Scientist: The starting design is a 91-residue minibinder against the damage-inducible protein DinB from Bacteroidota.

Target: MKYHFAKLMNYEVWANEQVIQALQSLDRPDTRSLELLSHILAAHLTWYNRAREVRAYIPLWETKDFSECVIMLRNITQRWQELIDQSEELTFGRTVSYTNSKDETHFSSLYEILTHLMLHSGYHRGQLVSHLKGKMQELPVTDFIVFAREDARK

Starting design: QKKMSEEERKAKKEFLKRILRRLAELEKKGAPRSEIVKELMEAAENVDEDDPDLKEIMDIIKKLAKAANDDSEFNILVDELYTLLLTLIIQ

Structure prediction before any mutation:
């Protein structure tokens, strides 16, 4: 499982960079684009804190400045890459305990948390790319299989 | 208790971002632990420890100085510092 999640987190970094570079090509990224990118960031940080059993309130839908969001997103995905790299195969099956905003206690495996992050980011990147239709000449490509073909050539 | 002013909030976030960037730069270049500790202590030299968040950051940095000879403890503390910085910046 370690190799699989390491590759998926490398995809996450690549896919975020595709969107970041597209937004950088605009004079000013609009509020909806920043909202979606900020939400991807907030989810990464929320689940990273949960995986580390650190309880902290993270506002899930507060829009951050573009340069702030980029710096923080790059840093948090690096923290995830290091967490995956340092994990043993049995660690991916470990149960993580966390409390949601309603003070409800939940349990998820690290495997489920990582899978959720990839699906969640993919969903919101899809919304972001769809929002960019008509706002730029060439839309960013975030397909996993495109990444996987390019990564295989390295 | 009164809310922190907008200027105070902005200044605090800019300080936290400086620490995050500096720590990331030092790690990227493979700086020795003594340099990491020295740079973090210098960056936090005039920190207002009456602010609970800034006190917590300083407490982690002081623990890093004491853990310089224990690889496992040092790495745990560095990760705690990153996590706290990112969390406080996003709030």

How does it sit?

Colleague: Mainly through helix 4. The binder's L86 and I90 rest on a largely nonpolar target patch around L45 and M72, while its D79 forms salt bridges with the target's R52 and R79. From helix 1, the binder's K17 pairs with the target's E68. All the structures and outcomes here are computed, with none tested experimentally.

Scientist: Tell me what the binder mutation L20I does to affinity for the target.

Colleague: Lowers it, in the prediction. L20, in helix 1, only grazes the target's N75, yet the mutant has no reliable pose. Isoleucine branches near the backbone and may suit this helix less well.

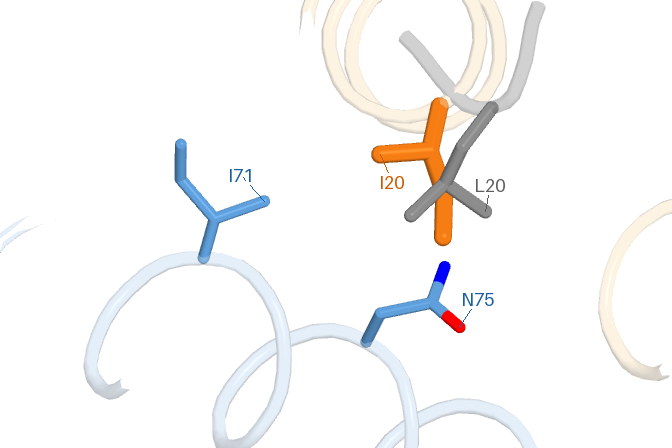
L20I beside the target's I71 and N75, with the old side chain gray, the new one orange and target residues blue. Each close-up shows one of several predicted models, with close polar atoms joined by dashes; the text goes by what most predictions agree on, which may be fewer bonds.

Scientist: Does I90L+Q91D weaken binding?

Colleague: Yes, it is predicted to. I90 nestles among the target's L41, A42, L45, I58, K64 and M72, and the binder's terminal Q91 hydrogen-bonds to the target's Y57 backbone. The mutant's placement is uncertain, and either the reshaped side chain or the added charge could be responsible.

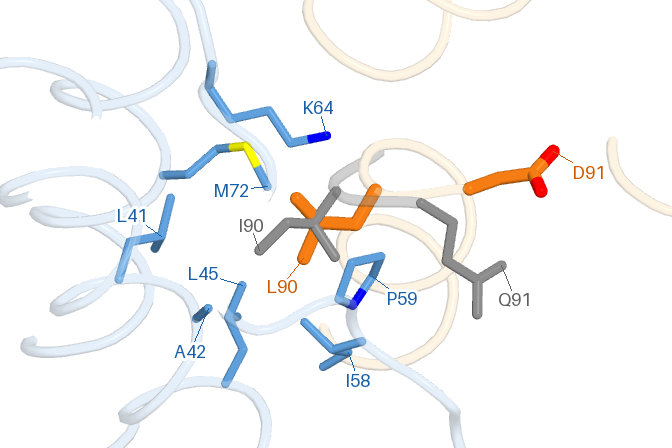
I90L+Q91D near the target's L45, I58, K64 and M72.

Scientist: Tell me whether L20H+T83Y leaves binding better or worse than in the parent sequence, our best so far.

Colleague: Worse, as modelled, with no dependable pose. L20 brushes the target's N75, and T83, in helix 4, its Y48 and N49. Either new ring might crowd the interface.

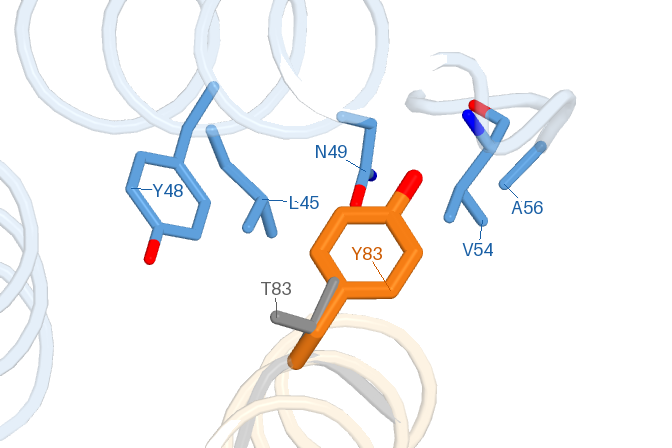
T83Y laid onto the earlier design's pose, near the target's L45, Y48 and N49.

Scientist: What does L64M do to affinity?

Colleague: Leaves it about unchanged, computationally. This helix 3 position makes no lasting target contact as leucine or methionine.

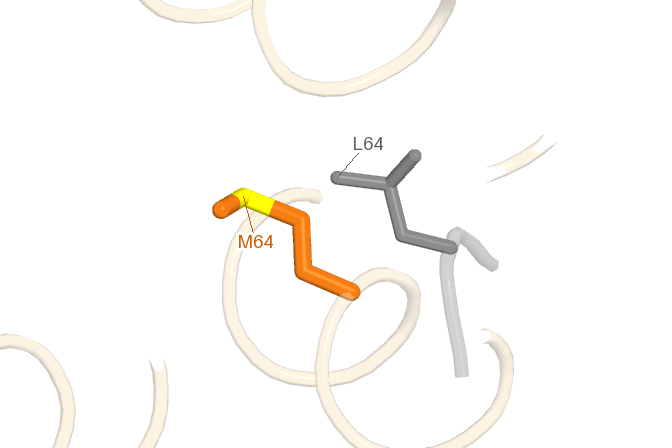
L64M, with no target residue close enough to draw.

Scientist: Does E27V+I89K weaken binding?

Colleague: Yes, the prediction is weaker, and the pose unreliable. Removing the binder's E27, in helix 1, should relieve repulsion from the target's E82, but I89K puts a charge where helix 4 leans on the target's M72. That may be the cost, though the pair can't be separated.

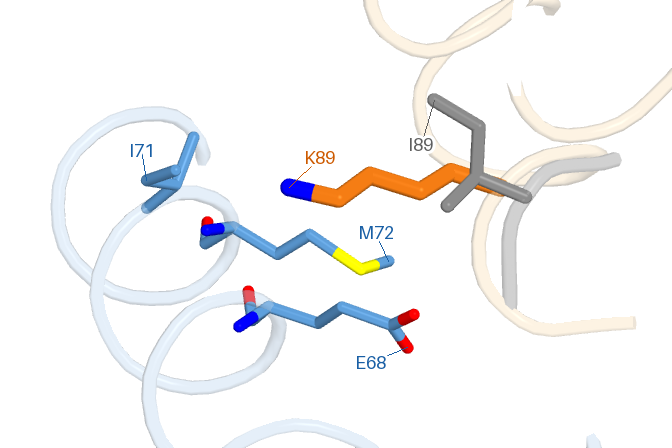
I89K laid onto the earlier design's pose, near the target's E68, I71 and M72.

Scientist: Is R21K better or worse than the parent sequence?

Colleague: Neither; predicted binding is about equal. R21, in helix 1, skims the target's I71, and lysine makes no steady contact. Both are charged, so probably neither offers that nonpolar residue much.

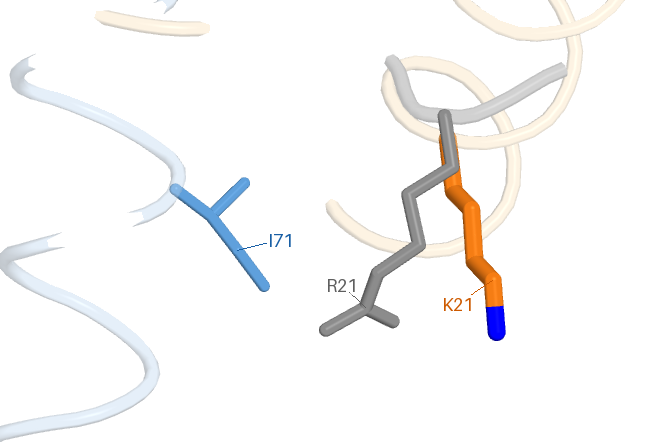
R21K near the target's I71.

Scientist: Tell me what K17E does to affinity.

Colleague: It is expected to lower it, and the pose becomes doubtful. The binder's salt bridge to the target's E68 is no longer possible, and two acids there would likely repel.

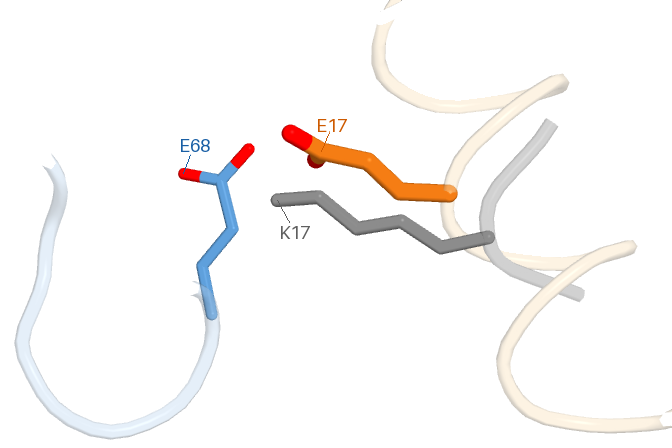
K17E near the target's E68.

Scientist: Does A24N weaken binding?

Colleague: No, it strengthens predicted binding. Alanine in helix 1 hardly reaches the target's N75, whereas asparagine hydrogen-bonds to it, plausibly because the longer side chain offers a matching amide. This mutant becomes the parent sequence.

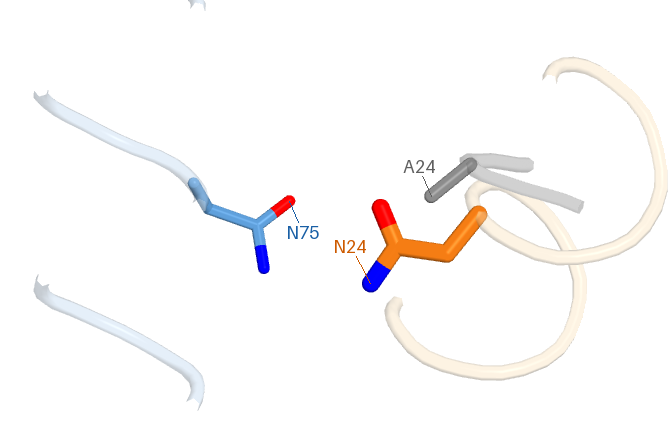
A24N beside the target's N75.

Scientist: Does Y82F+Q91M come out better or worse than that parent?

Colleague: Far worse, by prediction, with no trustworthy pose. In the parent, the binder's Y82 lies against the target's R79, and Q91 bonds to the target's Y57 backbone. Both mutations remove a polar group, and either loss could matter.

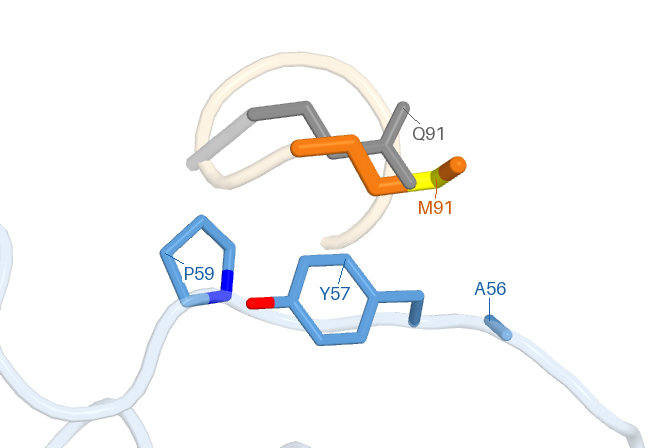
Q91M near the target's A56, Y57 and P59.

Scientist: What does R21L do to affinity?

Colleague: Raises it greatly, in the model. Arginine has no steady contact in this parent, but leucine settles against the target's I71. Since lysine gave nothing, covering a nonpolar surface seems the likely benefit. The binder's T83 also gains a hydrogen bond to the target's R52. R21L joins A24N in the parent sequence.

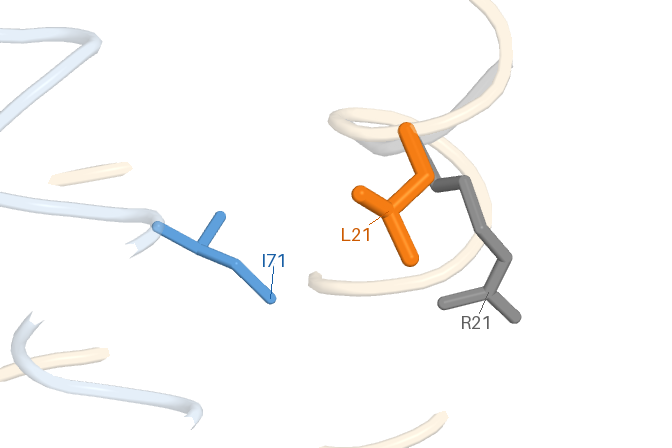
R21L beside the target's I71.

Scientist: Does I89L+I90F weaken binding?

Colleague: No, binding is predicted to strengthen. F90 keeps isoleucine's contacts and also reaches the target's P59 and E62, suggesting room for a ring. L89 stays on the target's M72, leaves E68 and gains a backbone hydrogen bond to K64. The binder loses its K13 salt bridge to the target's E68 and T83's new hydrogen bond. Neither mutation earns the credit alone, and both enter the parent sequence.

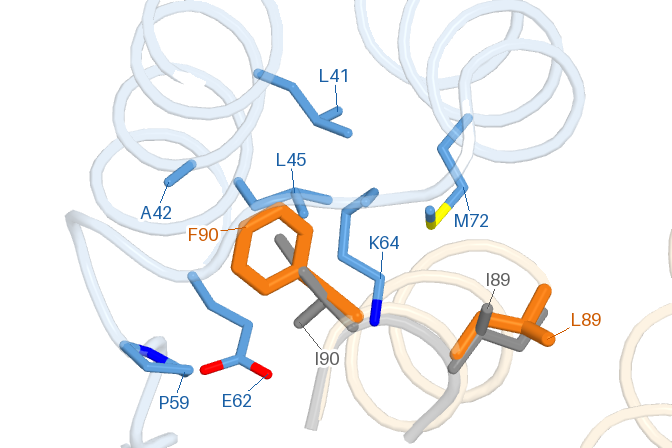
I89L+I90F among the target's L45, P59, E62, K64 and M72.

Scientist: Tell me whether L20Q+Y82M binds better or worse than this parent.

Colleague: Worse, as computed. L20 now rests against the target's N75, while glutamine only brushes N75 and I71. M82 touches the target's R79 and N75, and the binder's E27 gains a salt bridge to R79 but sits near the like-charged E82. Looser packing at 20 or the lost ring at 82 may outweigh the gains.

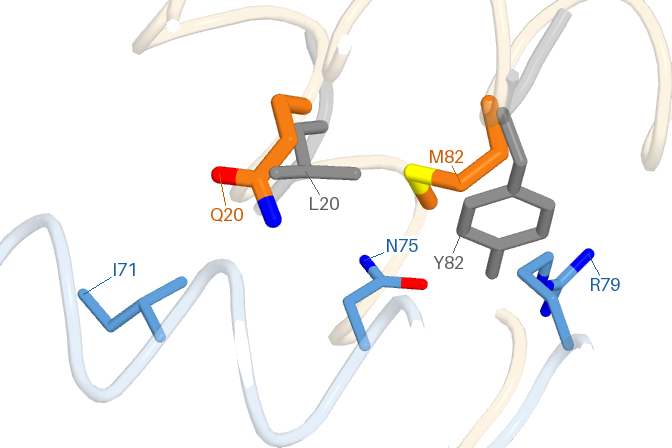
L20Q+Y82M near the target's I71, N75 and R79.

Scientist: What does K28D+T83V do to affinity?

Colleague: Leaves the prediction about level. Position 28, in helix 1, has no lasting contact either way. Valine meets the target's Y48 more closely than threonine does, but the binder's L86 and L89 lose the target's L45 and M72 respectively, perhaps cancelling that gain.

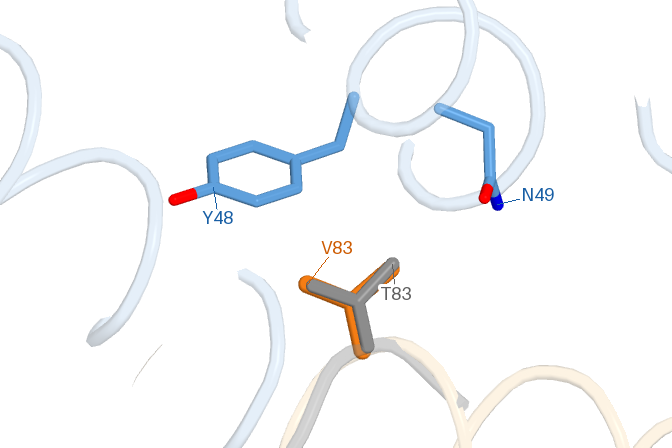
T83V near the target's Y48 and N49.

Scientist: Does I19L weaken binding?

Colleague: Yes, according to the prediction. Neither side chain at this helix 1 position holds a target contact, and the binder's K13 and E27 even gain salt bridges to the target's E68 and R79. The contacts don't explain the loss.

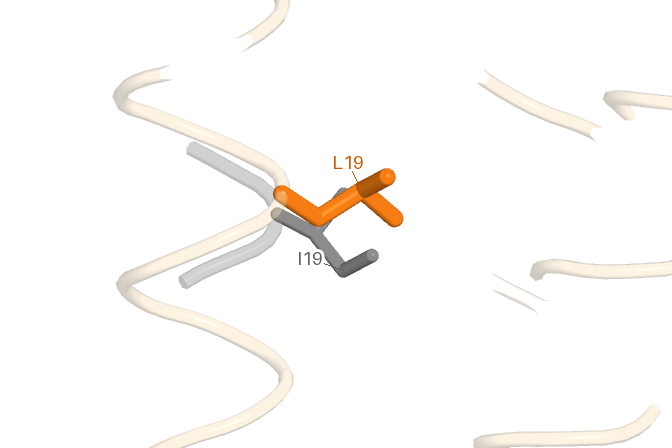
I19L, with no target residue close enough to draw.

Scientist: Is K28D alone better or worse than the parent sequence?

Colleague: Neither; modelled binding looks about equal. Lysine and aspartate both stay clear of the target, which probably makes the charge reversal harmless.

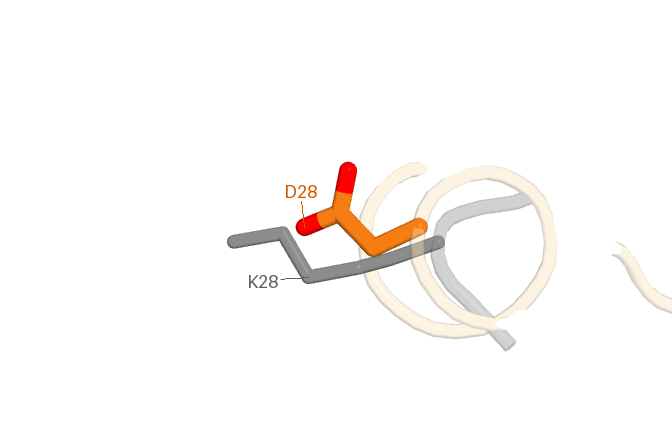
K28D, with no target residue close enough to draw.

Scientist: Tell me what E6P+T83V does to affinity.

Colleague: Little or nothing is expected to change. Position 6, early in helix 1, stays off the target. V83 again meets the target's Y48, while the binder's T87 and L89 lose the target's I58 and M72 respectively. It looks like another trade of contacts.

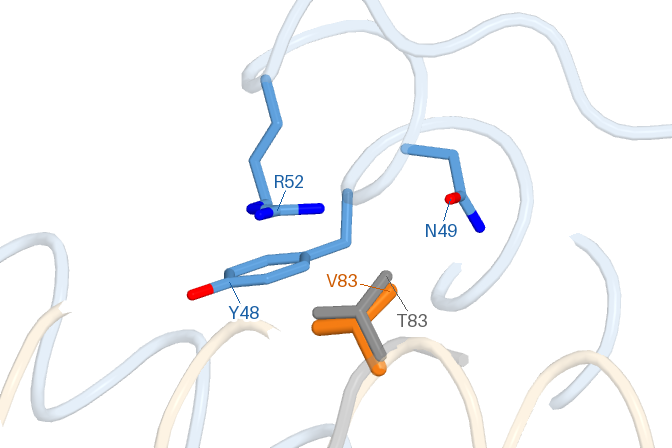
T83V near the target's Y48, N49 and R52.

Scientist: Does L86V+F90M weaken binding?

Colleague: Yes, predicted binding is far weaker. The shorter V86 keeps the target's L45 and M72 but loses N75 and I76. M90 gives up the target's P59 and E62 and the backbone hydrogen bond to K64. Helix 1 gains contacts with the target's E68 and I71, but the binder's L20 and N24 both lose N75. Together, the smaller side chains probably underfill the nonpolar patch.

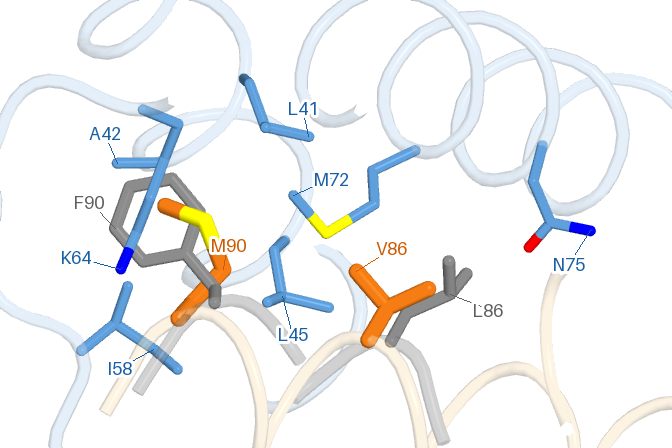
L86V+F90M among the target's L41, L45, I58, M72 and N75.

Scientist: Which design is best overall?

Colleague: The one carrying R21L+A24N+I89L+I90F, which is predicted to bind far better than the start and has a confidently modelled interface.

Final design: QKKMSEEERKAKKEFLKRILLRLNELEKKGAPRSEIVKELMEAAENVDEDDPDLKEIMDIIKKLAKAANDDSEFNILVDELYTLLLTLLFQ

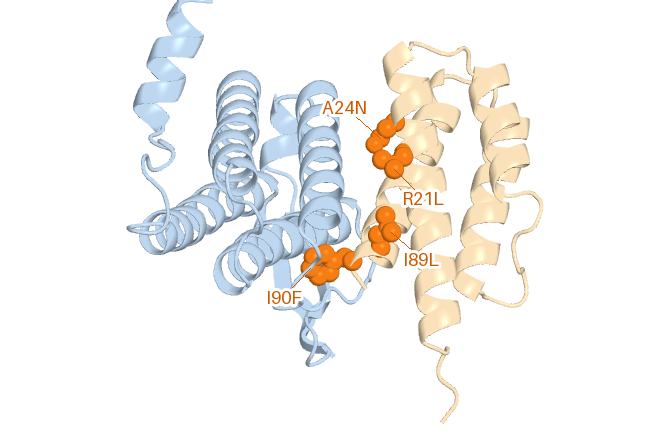
The final complex, with the target pale blue, the binder pale orange and side chains that differ from the start as orange spheres.

Scientist: So what does this target want from a binder?

Colleague: The predictions favor large nonpolar side chains on helix 4: L86, L89 and F90, covering the target's patch around L41, L45, I58 and M72. On helix 1, they favor leucine at 21 against the target's I71, with leucine at 20 and asparagine at 24 meeting its N75.

The final model also retains the binder's D79 between the target's R52 and R79, Y82 against R79, T87 bonded to N49 and Q91 bonded to the Y57 backbone, though none of these is varied alone.

The predictions argue against an acid at binder position 17, facing the target's E68, and against swapping leucine and isoleucine at 19 or 20. Less certainly, since the evidence comes from paired mutations, they argue against a charge at 89, smaller side chains at 86 and 90, and replacing Y82 or Q91.